The binder covers a broad surface of a metal-dependent phosphohydrolase from Eubacteriaceae, where several helices and their neighboring loops present nonpolar patches among acidic and basic side chains. The starting design is a 77-residue minibinder that meets this surface mainly with its second and third helices and its C-terminal tail. All structures and binding outcomes described here come from computation, not from measurement.

Target sequence: MNRVMKVEGLLLEKIRYYDDKEFEREYPIDFEIVHMSSSAAIGRILAKKRGVNSEIASIACILHDYGRIVTGLQENHASAAYEPVKSILEECGNFTEEEIETIATAAKNHSSKNIIGEPIDEIVKDADVFDCWQYDIPMKRPEQKIRLEKVIKELI

Starting binder sequence: DDDDEDEIVIKSIVKRIKSLDLSDIDSLISYVDALQQLLELFDESSDDFDDDVFDVLFNFRPKVRKHIKNKGFTIDI

Backbone model:
């Protein structure tokens, strides 16, 4: 079983655990479930077009909203992802410290749509806006719209 | 013939995705698992996917959106 499938399976277990009604969620949990996988599909395709590691890109996209999954809250959800992402990758096993840092940093940075980060960071940010747009989630900030326009031109 | 077997599996996965009712969390998880299985068969060196595969990868999300419980998306991504 490859690492992408293992991470997806483990995150789905965590989502089922957090899919109780003990606290209010700002995004529907069913959106969280589909967005992790469909954003990873976009991220994998972008990684292949850009010559970036598609396995790492896929995993970073799968995990990018894990902070919001754990807390149910949008507030600081990108920075809230850093430690949980490191923890779930350690639980999965077979990741180097460098790989864990790359993925956790991409998740931490993904809300900064106005900043150009590392190649994996950019894939996560681009996959995020494209996937959300396809689910009819509005782009509220100008930098999101600018990023989305560029990604649409690259993919379509 | 390995290429023929992969094509049969890909077509089966696409049919499964399109047949899901998406009405509950287990059906959504089935969609997620099928999409990931499809991506594992993706040939990095080829863009010659039939239109049904392209549709599932790029155009299927509006159909999925109709089945997501709508609490209003007010948060900034």
């Amino acid at each position: 079983m490859n690492r992408v499938m293992k991470v997806e399976g483990l995150l789905l277990e965590k989502i089922r655990y957090y899919d109780d009604k003990e606290f209010e969620r700002e995004y529907p949990i069913d959106f969280e479930i589909v967005h992790m996988s469909s954003s990873a599909a976009i991220g994998r395709i972008l990684a292949k077009k850009r010559g970036v590691n598609s396995e790492i890109a896929s995993i970073a996209c799968i995990l990018h909203d894990y902070g919001r999954i754990v807390t149910g809250l949008q507030e600081n959800h990108a920075s809230a992802a850093y430690e949980p992402v490191k923890s779930i990758l350690e639980e999965c096993g077979n990741f180097t410290e460098e790989e864990i840092e790359t993925i956790a940093t991409a998740a931490k940075n993904h809300s900064s749509k106005n900043i150009i980060g590392e190649p994996i960071d950019e894939i996560v940010k681009d996959a995020d806006v494209f996937d959300c747009w396809q689910y009819d989630i509005p782009m509220k900030r100008p930098e999101q719209k600018i990023r989305l326009e560029k990604v649409i031109k690259e993919l379509i | 013939d390995d290429d023929d077997e992969d094509e049969i599996v890909i077509k089966s996965i696409v049919k499964r995705i399109k047949s899901l009712d998406l009405s509950d969390i287990d059906s959504l998880i089935s969609y997620v698992d099928a999409l990931q299985q499809l991506l594992e068969l993706f040939d990095e060196s080829s863009d010659d996917f039939d239109d049904d595969v392209f549709d599932v990868l790029f155009n299927f999300r509006p159909k999925v959106r109709k089945h997501i419980k709508n609490k209003g998306f007010t948060i900034d991504i």

Each step mutates the best design so far and is judged against it, and mutations are carried forward only when they improve on it.

Incorporating Arg61His and Ile75Tyr is predicted to reduce affinity. On the binder's third helix, Arg61 forms a salt bridge with target Asp131 and hydrogen bonds with target Ser38 and Gln134, whereas the shorter histidine finds no lasting partner. In the tail, Tyr75 lies against target Tyr27 as isoleucine does, so the lost polar network is the likelier cause.

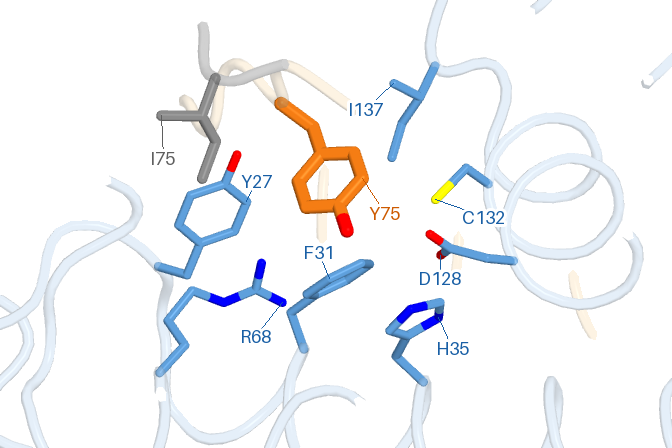
Ile75Tyr near target Tyr27, Phe31 and Ile137, with the old side chain in gray, the new one in orange and target residues in blue. Only one of the repeated predictions is pictured each time, with dashes for its possible hydrogen bonds; the discussion ignores those that don't recur across predictions.

Should Leu39Val and Phe73Tyr be made, predicted recognition of the target deteriorates. On the second helix, valine still touches target Ala41 and Arg44 but loses a backbone hydrogen bond to the latter. In the tail, tyrosine trades the target's nonpolar Phe31 and Ile137 for Glu26. Either change could account for the decline.

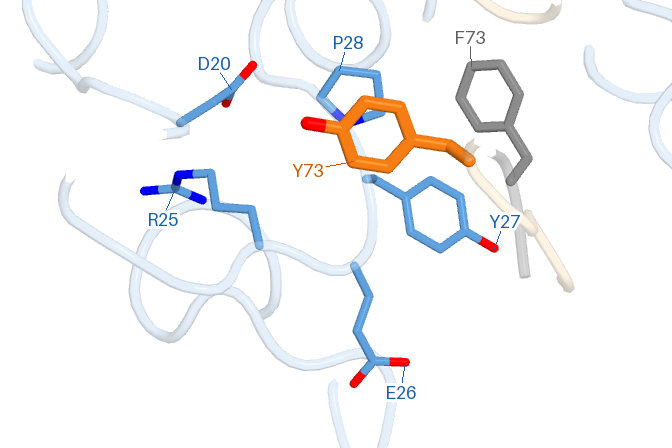
Phe73Tyr beside target Glu26, Tyr27 and Pro28.

Leu35Glu with Asp76Leu is expected to weaken binding. Leu35, on the second helix, rests against target Ser37 and Ser38; glutamate hydrogen-bonds to Ser37 but brings a charge that may be costly to bury. In the tail, leucine cannot maintain the salt bridge between Asp76 and target Arg141. The starting design stays in place.

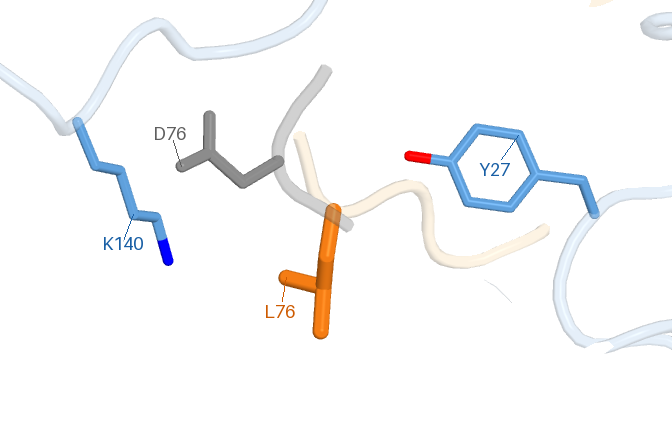
Asp76Leu with target Tyr27 and Lys140.

Assuming the binder acquires Leu28Ala and Phe73Tyr, the modelled complex is far more stable. On the second helix, alanine keeps leucine's contact with target Asp30 and gives up target Val34, which binder Leu22 now reaches. Binder Ile25 shifts from target Ile33 to Ile15 and Asp30. Tyr73 has the same partners as in its unfavorable pairing with Leu39Val, which suggests, without proving, that the smaller residue at 28 helps the helix settle. Both mutations are carried forward.

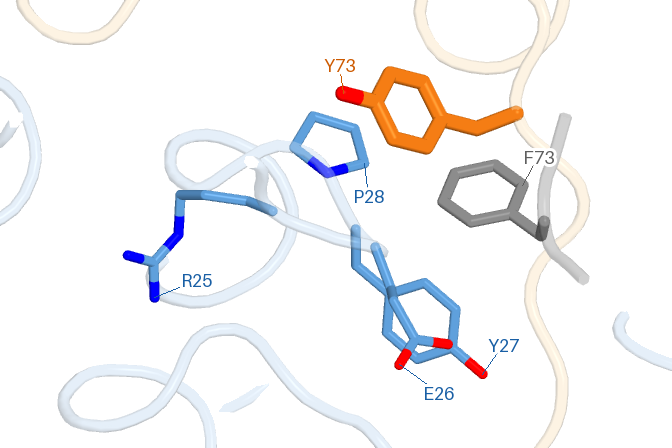
Phe73Tyr alongside the target segment from Arg25 to Pro28.

In a word, the prediction for Leu22Met with Arg61Tyr is neutral. Methionine, in the loop before the second helix, retains target Val34 and adds Asp30. Tyrosine exchanges arginine's hydrogen bond to the backbone of target Gln134 for one to Asp131, and lies against target Gln134 and Tyr135. The exchange appears even, and neither mutation is kept.

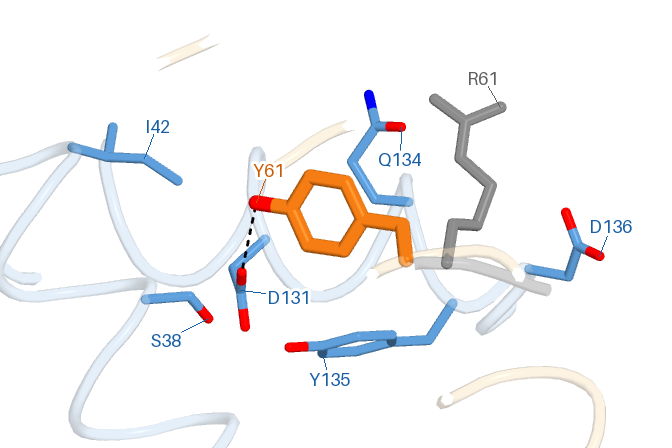
Arg61Tyr among target Asp131, Gln134 and Tyr135.

The Leu35Tyr and Arg61Tyr variant loses a great deal of predicted affinity. Tyr61 again hydrogen-bonds to target Asp131, much as in the previous step, so suspicion falls on position 35. Leucine there touches target Ala41, while tyrosine only grazes target Ser37, perhaps because its ring cannot fit the same space.

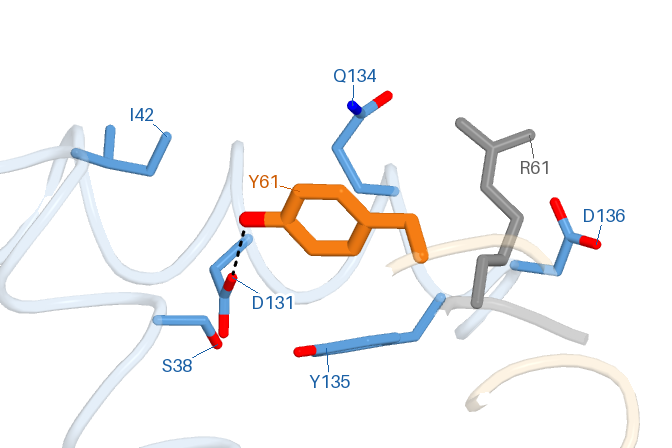
Arg61Tyr with target Ser38, Asp131, Gln134 and Tyr135.

Incorporating Leu35Asp and Asp43Glu sharply reduces computed affinity. Glu43, in the loop after the second helix, preserves a salt bridge to target Arg44 and adds one to Lys48, which looks harmless. Asp35 gives up nonpolar contact with target Ala41 for a hydrogen bond to Ser37. As with glutamate earlier, an acid seems a poor substitute for this leucine.

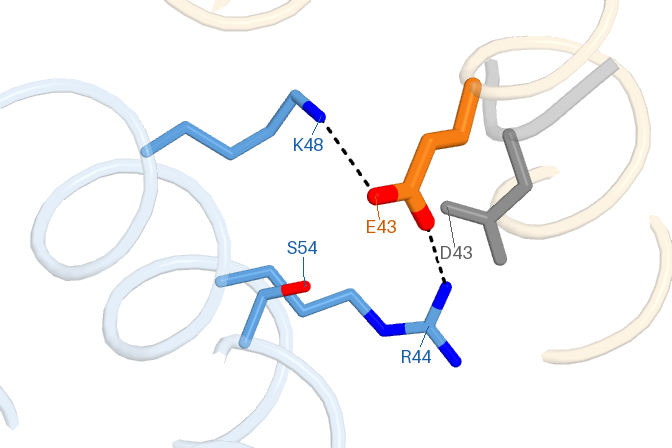
Asp43Glu near target Arg44, Lys48 and Ser54.

Should Val32Leu and Gln36Asp be made, recognition is predicted to continue about unaltered. Both lie on the second helix. Leucine keeps valine's partners, target Glu8, Leu12, Ile33 and Ser37, and extends to Met36. Aspartate replaces a neutral contact with a like charge beside target Glu8. A gain and a penalty may cancel, or both may be small; the pair is set aside.

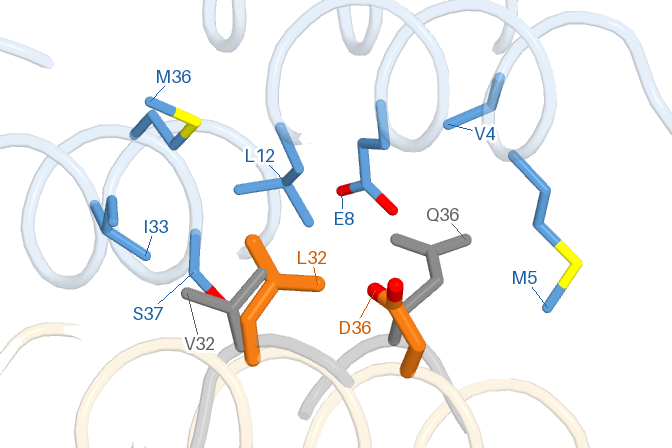
Val32Leu and Gln36Asp with target Glu8, Leu12, Ile33, Met36 and Ser37.

Asp24His with His67Arg is expected to weaken binding greatly. Loop position 24 scarcely reaches target Asp30 in either form, while on the third helix arginine turns histidine's hydrogen bond to that aspartate into a salt bridge. These local contacts do not explain the loss, although binder Ile25 also slips away from target Ile15 and Asp30.

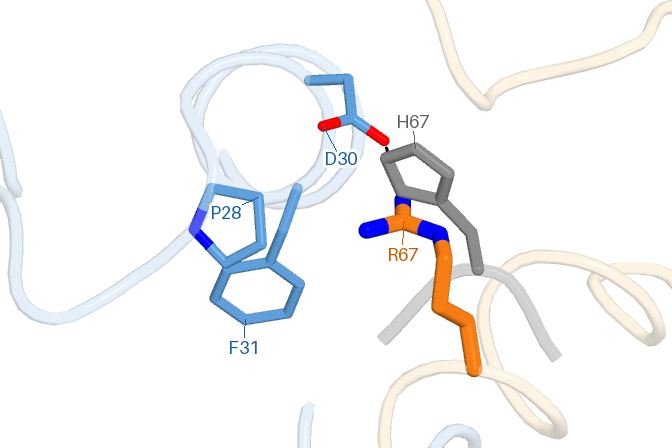
His67Arg beside target Pro28, Asp30 and Phe31.

Assuming the binder acquires Ala28Tyr and Ile29Tyr, the complex is predicted to be far less stable. Both rings add contact with target Ile33, and Tyr28 also reaches target Val34. However, binder Leu22 loses Val34, and binder Ile25 leaves target Ile15 and Asp30. Bulk on this face of the second helix apparently undoes the arrangement that arrived with Ala28.

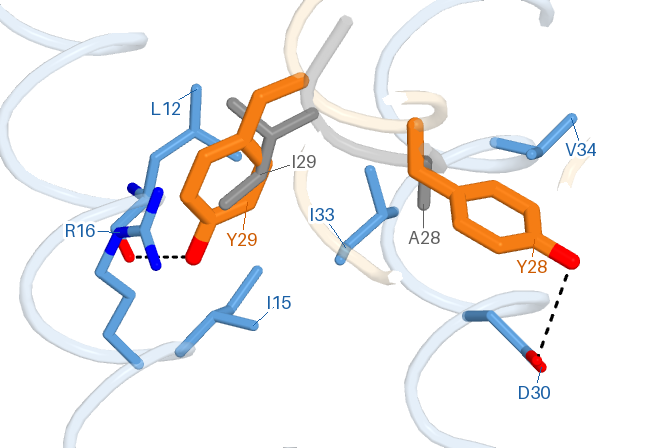
Ala28Tyr and Ile29Tyr with target Leu12, Arg16, Asp30, Ile33 and Val34.

Summed up in a word, the computed effect of Gln36Arg with Glu40Asn is neutral. Arginine forms a salt bridge with target Glu8 and reaches Val4 and Met5. A turn along the helix, asparagine keeps glutamate's hydrogen bond to target Asn2 but not its contact with Met5. The new charge pair may be too exposed to water to add much, and neither mutation is retained.

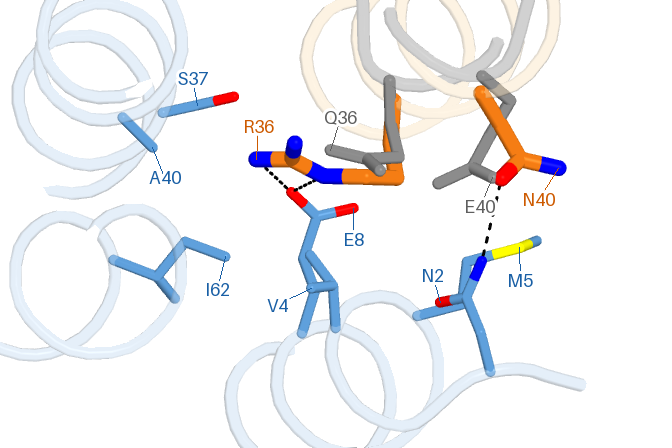
Gln36Arg and Glu40Asn near target Asn2, Val4, Met5 and Glu8.

The Ile25Trp and Leu35Asn variant suffers a large loss of predicted affinity. Beforehand, Ile25 nestles against target Ile15, Ile29 and Asp30, and Leu35 against target Ala41. The variant cannot be placed reliably on the target, so its contacts are unknown. Crowding at 25 and lost nonpolar surface at 35 are both plausible causes.

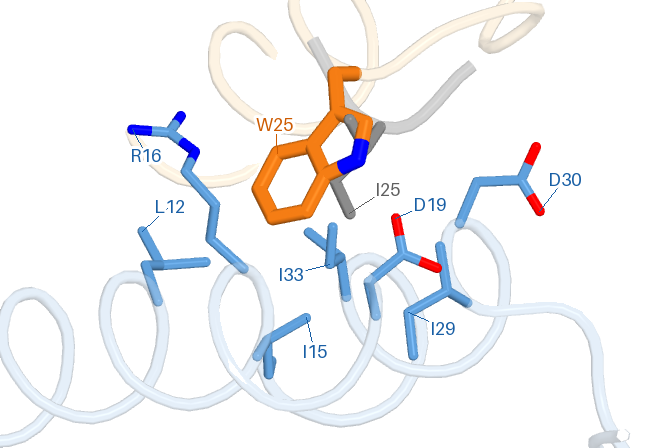
Ile25Trp in an uncertain placement near target Ile15, Ile29 and Asp30.

Incorporating Val32Ile and Arg65Asn reduces modelled affinity. Isoleucine meets the same target residues as valine. On the third helix, Arg65 lies along target Tyr135 and Asp136 and hydrogen-bonds to the Tyr135 backbone, whereas asparagine offers only a hydrogen bond to Asp136. Its shorter reach may matter, though binder Ile29 also loses touch with target Arg16.

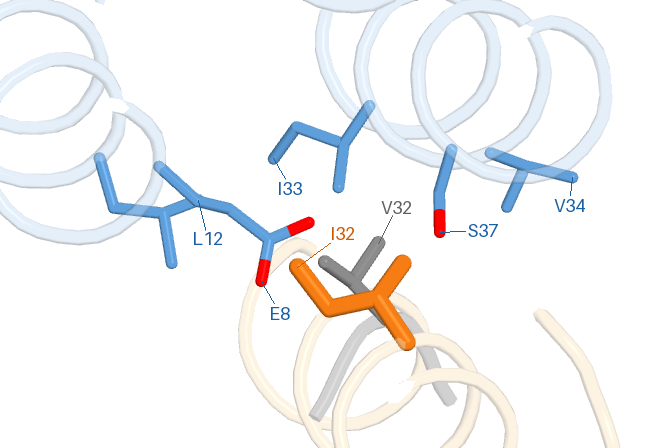
Val32Ile among target Glu8, Leu12, Ile33 and Ser37.

Should Asp43Trp and Ile68Phe be made, predicted recognition deteriorates severely. Tryptophan spreads over target Val4, Arg44, Ser54 and Glu55 but forfeits aspartate's salt bridge to Arg44. On the third helix, phenylalanine meets target Phe31 just as isoleucine does. The lost charge pair or the added bulk could be responsible.

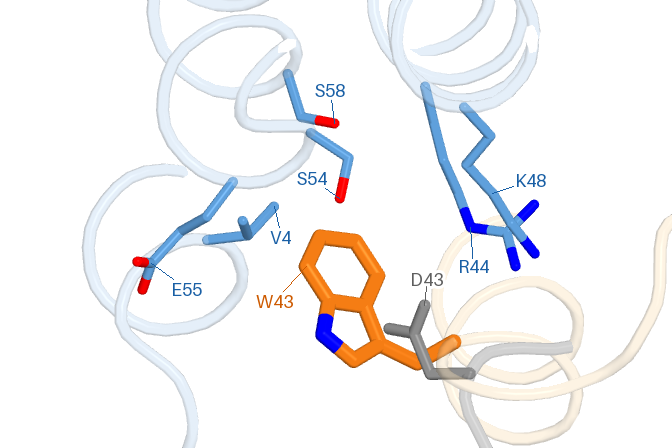
Asp43Trp with target Val4, Arg44, Ser54 and Glu55.

Ile25Asn with Arg61Ser is expected to weaken binding substantially. Asparagine hydrogen-bonds to target Asp19 in place of isoleucine's contacts with target Ile15, Ile29 and Asp30. Serine loses arginine's hold on target Gln134 and gains no stable substitute. Each helix thus seems to surrender a point of attachment.

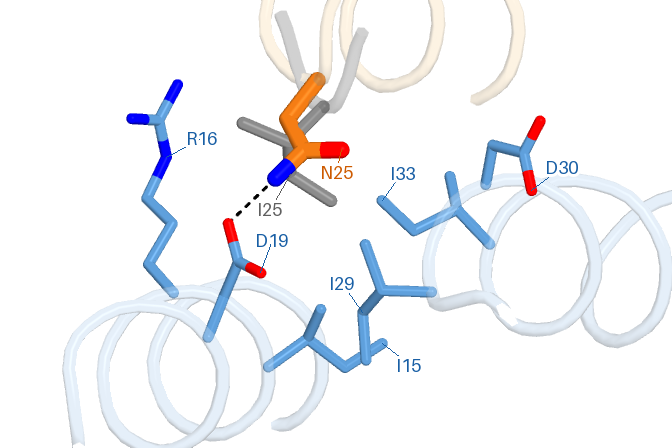
Ile25Asn near target Ile15, Asp19, Ile29 and Asp30.

Assuming the binder acquires Asp24Glu and Tyr31Phe, the computed complex is far less stable. Position 24 still only brushes target Asp30, and the ring at 31, on the second helix, still leans on target Val34. Binder Leu22 and Ile25 lose contacts nearby, but why such conservative mutations should disturb them is unclear.

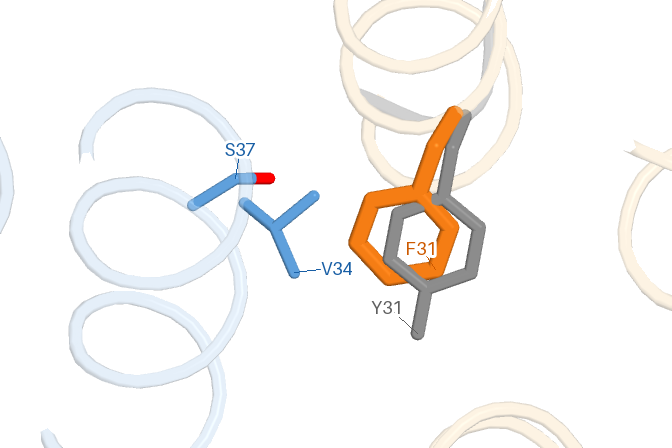
Tyr31Phe beside target Val34 and Ser37.

In a word, the prediction for Phe58Arg with Ile77Met is better. At the tip of the tail, methionine keeps isoleucine's contacts with target Val129, Cys132, Met139 and Gln144, adds Lys113 and Asp128, and makes a backbone hydrogen bond to Ser111. On the third helix, arginine loses phenylalanine's contact with target Gln134 and finds no regular partner. A closer fit of the flexible methionine is a reasonable explanation, though neither mutation is tested alone. Both join the best design so far.

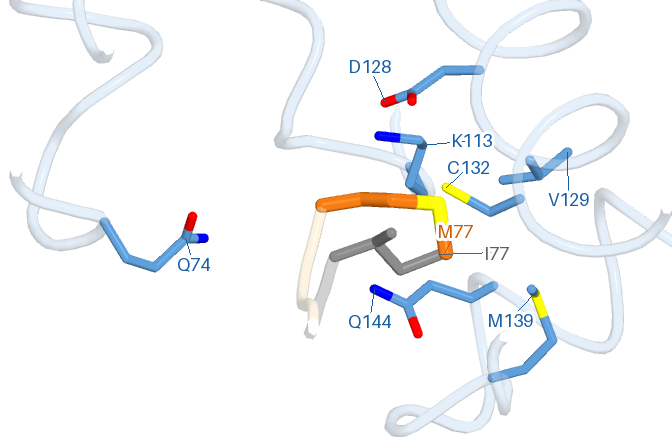
Ile77Met among target Lys113, Asp128, Val129, Cys132, Met139 and Gln144.

The Leu57Gln and Ile75Leu variant is predicted to lose affinity. Leu57, on the third helix, covers target Ser38, Ala41 and Ile42; glutamine instead hydrogen-bonds to target Ser38 and Gln134. In the tail, Leu75 keeps target Tyr27 and Phe31 but misses Ile137. Both mutations sacrifice nonpolar contact, which the new hydrogen bonds apparently do not repay.

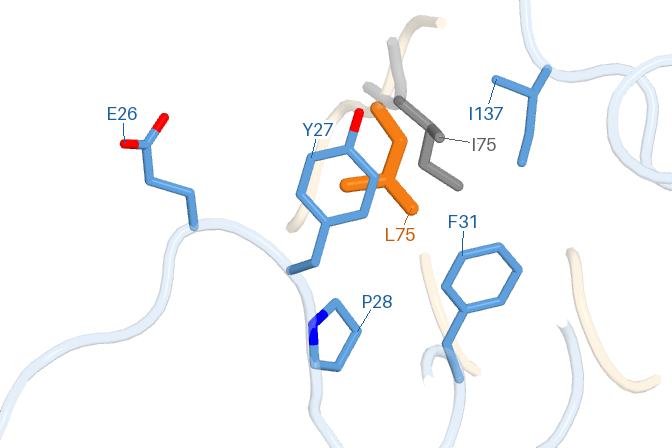
Ile75Leu with target Tyr27, Phe31 and Ile137.

Incorporating Val32Leu and Leu57Gln greatly reduces predicted affinity. Leu32 has the same partners as valine, this time without reaching target Met36, and Gln57 again abandons target Ala41 and Ile42 for hydrogen bonds. Glutamine is common to this loss and the previous one, making it the likelier cause, but the contacts do not explain why this loss is larger.

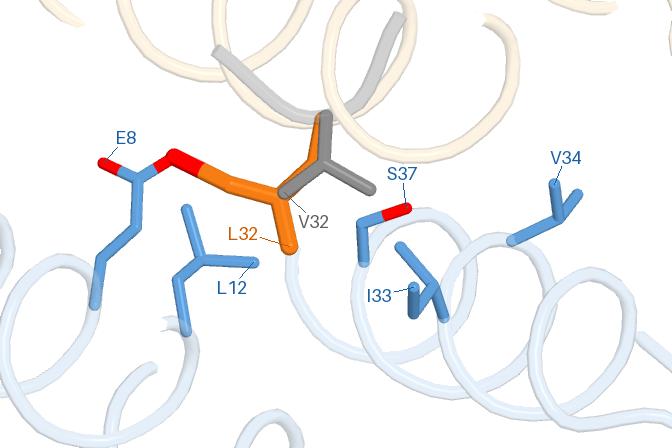
Val32Leu among target Glu8, Leu12, Ile33 and Ser37.

The best design overall carries Leu28Ala, Phe58Arg, Phe73Tyr and Ile77Met. It is predicted to bind far better than the starting design, and its interface is modelled with confidence.

Final binder sequence: DDDDEDEIVIKSIVKRIKSLDLSDIDSAISYVDALQQLLELFDESSDDFDDDVFDVLRNFRPKVRKHIKNKGYTIDM

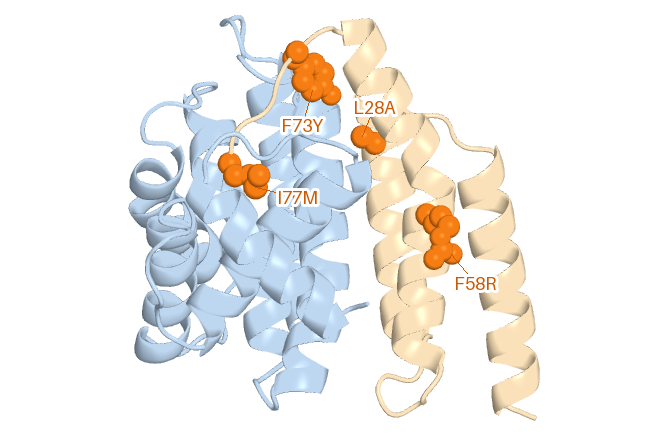
The final complex, with the target in pale blue, the binder in pale orange and the side chains that differ from the start as orange spheres.

For this target, the predictions favor a second helix with a nonpolar face of modestly sized side chains. Binder Ile25 sits against target Ile15, Ile29 and Val32 against target Leu12, and Leu35 and Leu39 along target Ser37 and Ala41. A small residue at 28 appears to leave room for binder Leu22 to reach target Val34. Every variant that replaces Ile25 or Leu35 with a polar, charged or aromatic residue fares worse, although each also carries a second mutation. Binder positions 36 and 40 seem more tolerant of polar substitutions.

On the third helix, the predictions favor leucine at 57, over target Ala41 and Ile42, and long hydrogen-bonding side chains at 61 and 65 that reach target Gln134 to Asp136. Arginine serves at both, and tyrosine appears acceptable at 61. In the tail, the favored combination is Tyr73 against target Pro28, Ile75 among target Tyr27, Phe31 and Ile137, Asp76 paired with target Arg141, and Met77 beside target Val129, Cys132 and Met139. The predictions argue against crowding the second helix with new rings, shortening Arg61 or Arg65, and trading nonpolar contact for an extra hydrogen bond.